# Mutating a helical minibinder against a Rhodanobacteraceae cupin

The target was a cupin domain-containing protein from Rhodanobacteraceae: MKIGARFRSILALAASPAIAAGAGGAPPAPHPAPMSAAVSRIELEHSDVPGTDMETRIYLITFAPGTAAPLHHHPVEGIGYIVEGRARSAFGTAAPVTLVAGQGFRDQAMTAHTVFANADARKPLKFLVAYTVRKGTPVMEVP

The starting binder had 63 residues: SKAETQRRIRLISHIIKVLTQLLRKLEARAEGLGAPTDEDAEIMDITRQILRHFKKLRARLAA

The predicted pose of the binder on its target:
């Protein structure tokens, strides 16, 4: 069984900037690729929820120093854990909070994720997040 | 609420199951190769750390 091969199949999440580091719909060839190369997103594993059309997907995500995600939302709740570094995160109009290594967090469903960024200018942010979604559907959407 | 807590326990339990499956797969690959690759070893260490976190979270929710 090839665990590494499964890491690649989740590239179908078109809203993910990490795998689009190859700069598909990116600016013209003479320009550098967008900051999408600053985000790595790997699906570590997935499993079906028995008796449903749902699956749980688990991602390991790395943001280079100074990287921020665009405004987005999640169709379903995410349950996460900060492995390394510091993140700033805010939903809706709430003030951003800082999440640090060793801390769990939740991504709110159907609520604007207005801030999510590596809070450190020098060190990477690495975190895990799990979503339980209907098979074939995205875990984040850009408005 | 008690219903919301039970829902979270079920979600976390499934996450623990999925992470355990991943760890089993990586352990089997390492055994077949004689040692884990550097990448697999890093992922195994991360997975063990996160399993400890989610198991503690589940225990707190069930208390």
């Amino acid at each position: 069984m090839k665990i590494g091969a499964r890491f690649r199949s989740i590239l179908a999440l078109a809203a993910s900037p990490a795998i689009a580091a190859g700069a598909g719909g990116a600016p013209p060839a003479p320009h550098p690729a967008p900051m999408s190369a600053a985000v790595s997103r790997i699906e570590l594993e997935h499993s079906d929820v028995p008796g449903t059309d749902m699956e749980t997907r688990i991602y390991l995500i790395t943001f280079a120093p100074g990287t921020a995600a665009p405004l987005h939302h999640h169709p379903v709740e995410g349950i996460g854990y900060i492995v390394e570094g510091r993140a700033r995160s805010a939903f809706g109009t709430a003030a951003p909070v800082t999440l640090v290594a060793g801390q769990g967090f939740r991504d709110q469903a159907m609520t604007a994720h207005t801030v999510f960024a590596n809070a450190d200018a020098r060190k990477p942010l690495k975190f895990l997040v799990a979503y339980t979604v209907r098979k074939g559907t995205p875990v984040m959407e850009v408005p | 609420s008690k219903a919301e807590t039970q829902r979270r326990i079920r979600l976390i339990s499934h996450i623990i199951k999925v992470l355990t499956q991943l760890l089993r797969k990586l352990e089997a690959r390492a055994e077949g190769l004689g040692a884990p690759t550097d990448e697999d070893a890093e992922i195994m260490d991360i997975t063990r750390q996160i399993l400890r976190h989610f198991k503690k979270l589940r225990a707190r929710l069930a208390a």

The site was mostly β-strand. The binder laid two helices across a hydrophobic patch of target residues, including L44, I58, I79, Y81, V83 and L128, bordered by the target's charged E45, E77, R106 and K126.

All structures and binding changes here were computed, not measured. Each mutant was built on and compared with the template, meaning the best design up to that point.

## V18K

The binder's V18, on helix 1, nestled among target E45, H46, S47, T56 and I58. After V18K, the binder showed a large loss in predicted affinity. The model could not place it reliably, probably because a long, charged side chain did not fit a snug site suited to valine. V18 stayed.

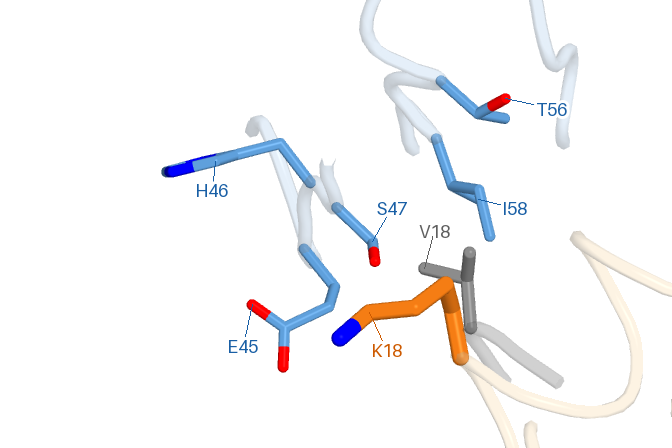
V18K beside target E45, H46, S47, T56 and I58, with the old side chain gray, the new one orange and target residues blue. Here and below, any dashes link polar atoms that lie close in one sampled model; the text follows the consensus of the predictions, so the two can differ.

## R8W + K25N

Binder R8 sat near the like-charged target R106, while binder K25 lay against target E45 in a salt bridge. When both mutations were introduced, the predicted complex was much weaker, with no dependable binding geometry. Losing the salt bridge or adding a bulky indole could each have been responsible. Neither mutation was kept.

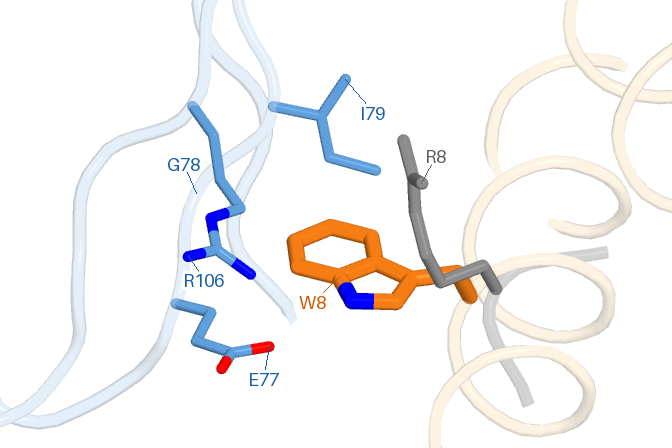
R8W with target E77, I79 and R106.

## E27I + L57Q

Neither E27, on helix 1, nor L57, on helix 2, made lasting contact with the target. The model said this pair strengthened the interface. The new residues stayed clear of the target too, so contacts did not explain the gain. An effect on the binder's own helices was possible, but neither mutation could be credited alone. This became the template.

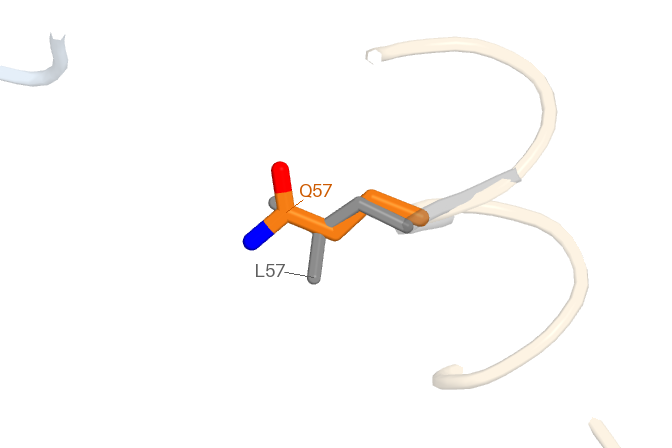
L57Q, with no target residue near enough to draw.

## L22M + R29K

Binder L22 rested against target L44 and E45, and R29 had no consistent partner. Judged against the template, L22M + R29K conferred greatly diminished predicted binding, and no trustworthy complex emerged. Exchanging branched leucine for flexible methionine at the interface was the likelier cause, though it was not tested separately. The template stood.

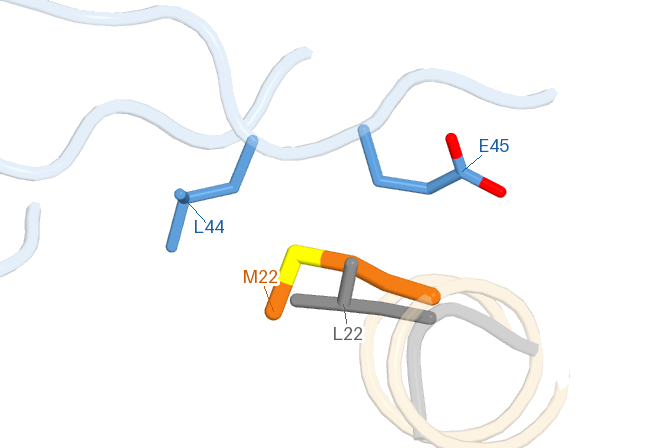
L22M, overlaid on the earlier design's pose, with target L44 and E45.

## I43W

Binder I43, on helix 2, touched target L44. With I43W, the target was expected to be held far more weakly. The binder shifted, and the tryptophan met target I10 and L60 instead. Binder L22, E42 and I50 lost their respective contacts with target E45, K126 and L128. The rigid ring system was probably too large for the original arrangement, and it was dropped.

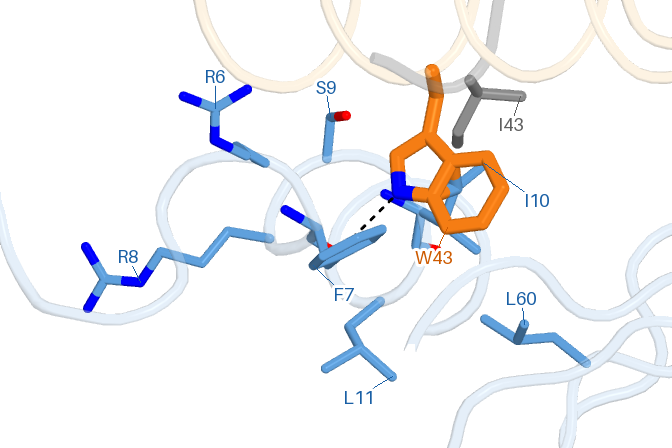
I43W with target L60 and the stretch from R6 to L11.

## I43L

The same isoleucine beside target L44 was next changed to its isomer. The modeled complex suggested that I43L tightened binding relative to the template. Leucine kept the same partner, so the gain may have come from a subtly better fit or from leucine's greater preference for helices. It joined E27I and L57Q in the template.

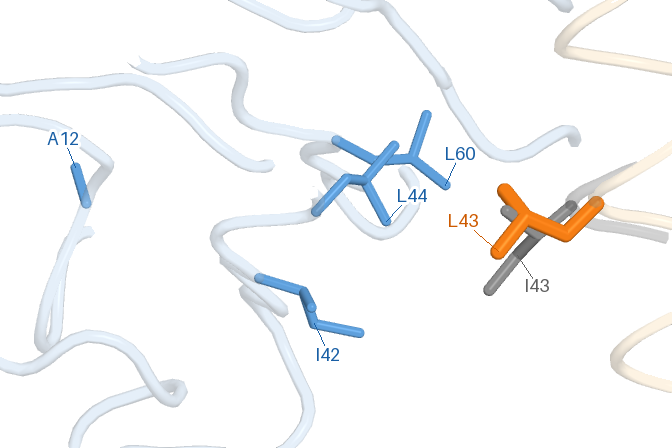
I43L with target A12, I42, L44 and L60.

## Q21H + E42L

In the template, binder Q21 lay along target E45, hydrogen bonding to it and to the backbone of target H46. Binder E42 formed a salt bridge with target K126. After Q21H + E42L, predicted affinity fell sharply.

H21 only grazed target E45, L42 had no stable partner, and binder V18 and K25 lost packing against target H46 and E45, respectively. Histidine perhaps could not reproduce glutamine's reach and hydrogen bond geometry, but this mutant could not separate that from the lost salt bridge. Both were discarded.

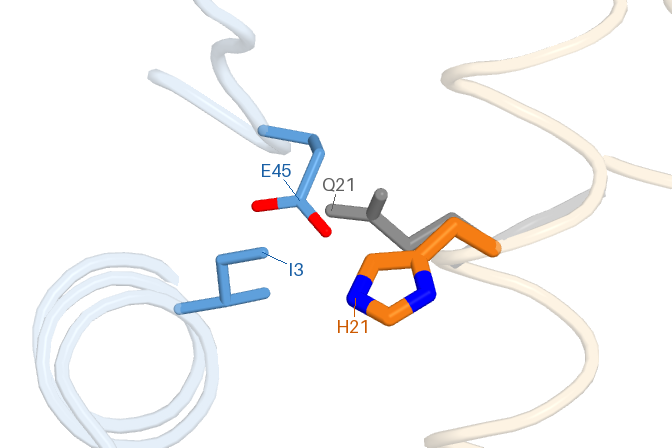
Q21H with target I3 and E45, the old binder overlaid on the new pose.

## R8L + I50A

By now binder R8 formed a salt bridge with target E77 while pressing against the like-charged target R106. Binder I50 contacted target Y81 and L128. When R8L + I50A was introduced, the predicted complex was tighter.

L8 still lay against target R106, whereas A50 only brushed isoleucine's former partners. Binder E4 gained a salt bridge with target R106, H14 settled against target T56, and I46 reached target L128. Leucine may have relieved charge repulsion, and alanine may have let helix 2 seat differently. Their shares were unknown, and both entered the template.

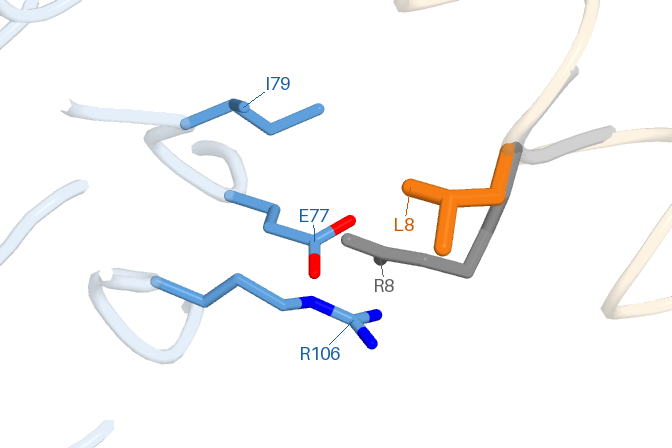
R8L with target E77, I79 and R106.

## K17W + H53W

Binder K17 skimmed target S47, D48 and P50, and binder H53 leaned on target Y81. The model said the two tryptophans left the interface about as strong as before.

W17 hardly met target S47, while W53 spread over target I79, Y81 and G104. Binder H14 gained hydrogen bonds, but Q21 lost its bond to target E45, so gains and losses may have canceled. The template was unchanged.

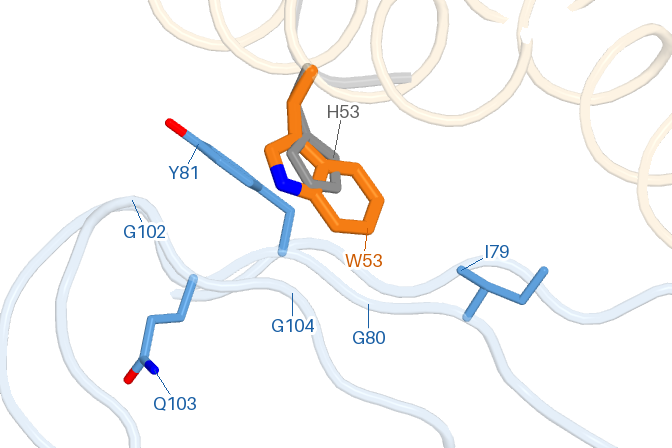
H53W with target I79, Y81, G104 and their neighbors.

## F54L

Binder F54 covered target I79 and Y81. Judged against the template, F54L gave much poorer predicted binding. Leucine only just reached target I79 and missed Y81, and binder L11 lost target T132. H14 again picked up hydrogen bonds, without rescuing the mutant. The broad aromatic ring apparently filled space that leucine could not, so F54 remained.

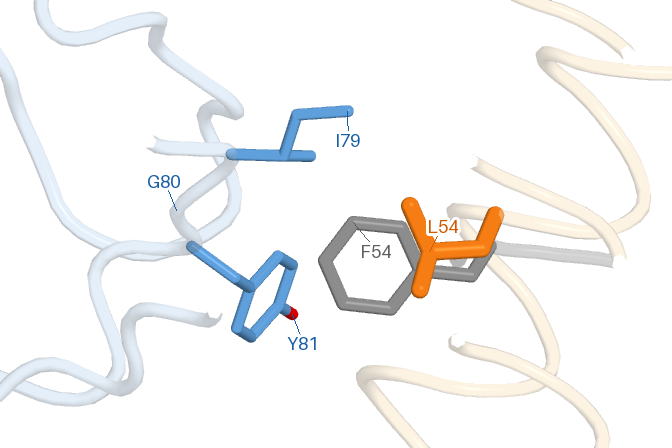
F54L with target I79, G80 and Y81.

## L19N + A50G

Binder L19 sat against target I58, and A50 lightly touched target Y81 and L128. With L19N + A50G, the modeled hold on the target was far weaker.

N19 made only glancing contact with target I58 and L128, G50 stayed marginal, and the salt bridge from binder E4 to target R106 disappeared. An amide is a poor match for a greasy surface and glycine destabilizes helices, so either could have hurt. Neither was adopted.

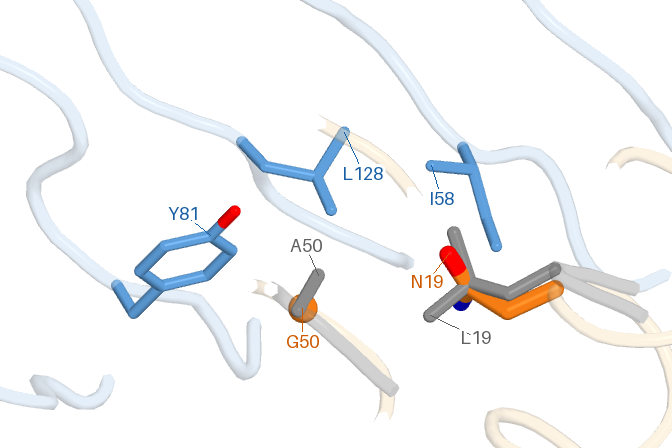
L19N + A50G with target I58, Y81 and L128.

## E42F

This mutation replaced the binder glutamate that paired with target K126. The modeled complex suggested that E42F did not appreciably change binding. Phenylalanine brushed target L60, V83 and K126, while binder I46 lost target L128. The salt bridge seemed dispensable, pointing suspicion toward Q21H in the earlier pair. The template kept E42.

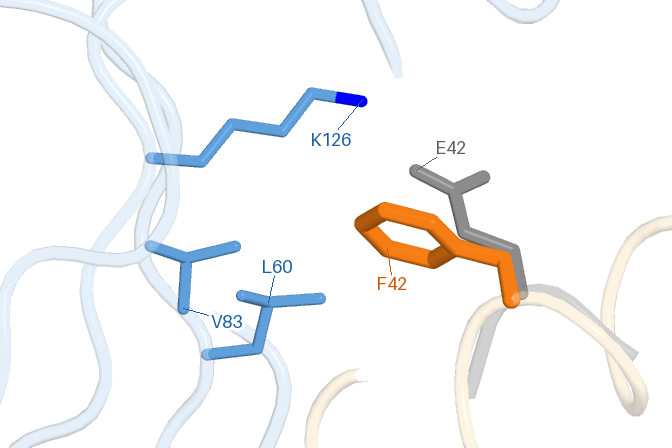
E42F with target L60, V83 and K126.

## L11V + L43R

Binder L11 contacted target I79 and T132, and binder L43 met target L44. After L11V + L43R, predicted affinity was about level with the template.

The shorter V11 scarcely reached target I79, but R43 still lay against target L44. Unlike tryptophan, arginine could presumably offer a flexible hydrocarbon stem while turning its tip away. The pair was not carried forward.

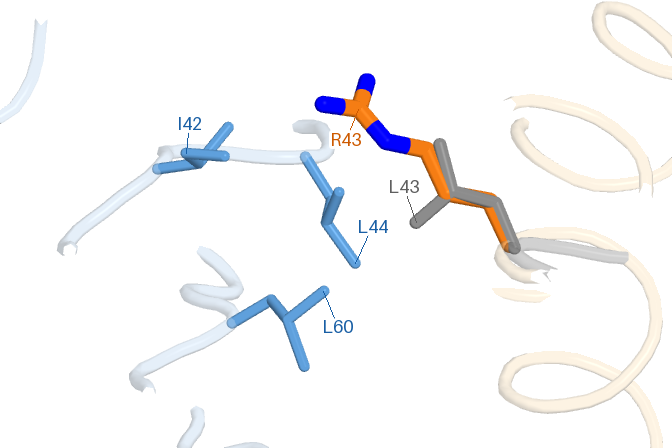
L43R with target I42, L44 and L60.

## L19N

Here the binder leucine facing target I58 was changed alone. When L19N was introduced, the predicted complex was much weaker. Asparagine again barely reached target I58 and L128, and binder L11, H14 and V18 each lost some packing. L19N was thus enough for a large loss without A50G, probably because it put a short polar group on a hydrophobic patch. L19 stayed.

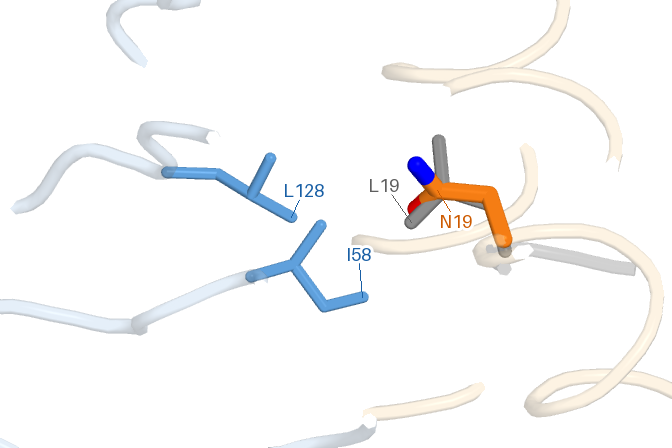
L19N with target I58 and L128.

## R7Q + E42S

Binder R7 formed a salt bridge with target E77 while sitting near target R106, and binder E42 paired with target K126. The model said R7Q + E42S left binding essentially intact.

Neither new residue engaged the target, and the link from binder E4 to target R106 went too, as did that from binder L43 to target L44. These peripheral salt bridges probably contributed little, since water competes well for exposed charges. The template was retained.

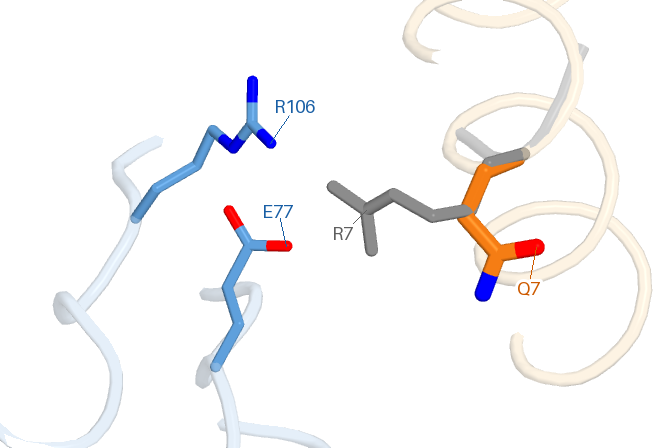
R7Q with target E77 and R106.

## E4R

Binder E4 formed a salt bridge with target R106. Judged against the template, E4R conferred no real change in predicted binding. The arginine found no regular partner, and could presumably avoid repulsion by pointing into solvent. E4 was left in place.

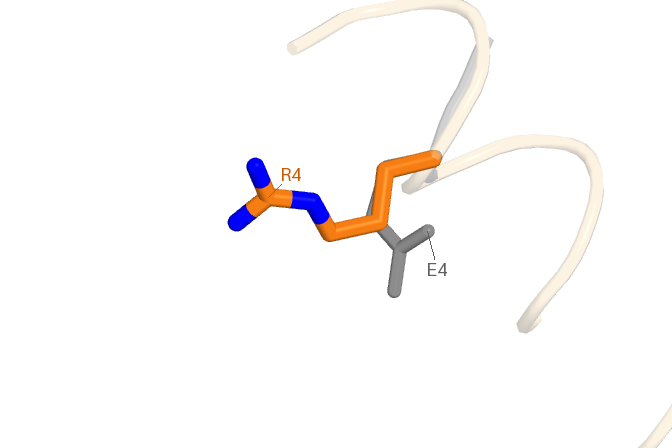
E4R, the old binder overlaid on the new pose, with no target residue near enough to draw.

## E42D

This mutation shortened the binder's partner for target K126 while preserving its charge. With E42D, the target was predicted to be held about equally tightly. Aspartate made no persistent contact, again suggesting that this salt bridge mattered little. It was not adopted.

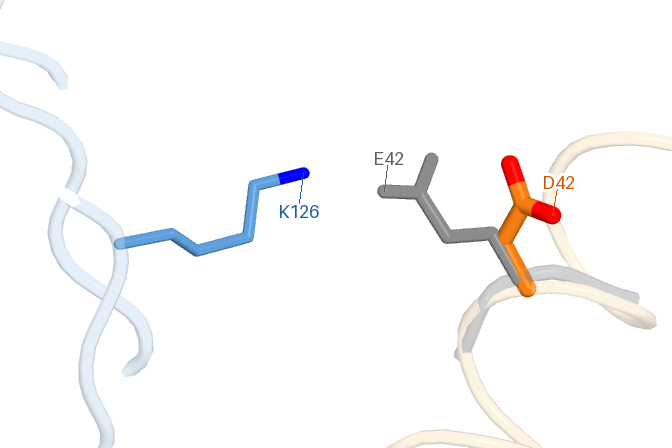
E42D with target K126.

## The best design and what the target wants

The best design carried R8L + E27I + I43L + I50A + L57Q: SKAETQRLIRLISHIIKVLTQLLRKLIARAEGLGAPTDEDAELMDITRQALRHFKKQRARLAA

Its interface was modeled with confidence, and its predicted binding was far better than the starting binder's.

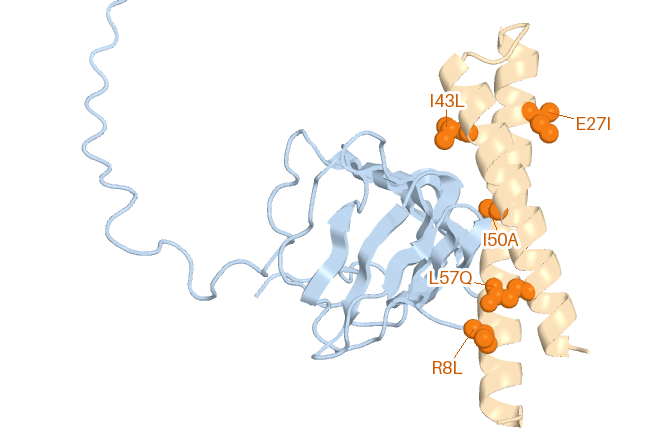
The whole final complex, target pale blue and binder pale orange, with side chains that differ from the start shown as orange spheres.

The predictions favored a closely fitted hydrophobic center. The binder needed a compact nonpolar residue like V18 near target T56 and I58, a hydrophobic L19 against target I58, and an aromatic F54 over target I79 and Y81. Beside target L44, leucine at binder position 43 beat isoleucine. The things to avoid were lysine at 18, asparagine at 19, tryptophan at 43 and shrinking 54 to leucine.

On weaker evidence from paired mutations, the predictions also favored keeping binder Q21, L22 and K25 around target L44 and E45, and combining leucine at 8, beside target R106, with alanine at 50. E27I + L57Q helped for reasons the contacts did not reveal. The outer salt bridges from binder positions 4, 7 and 42 appeared largely optional, so the predictions favored protecting the central fit over preserving those charges.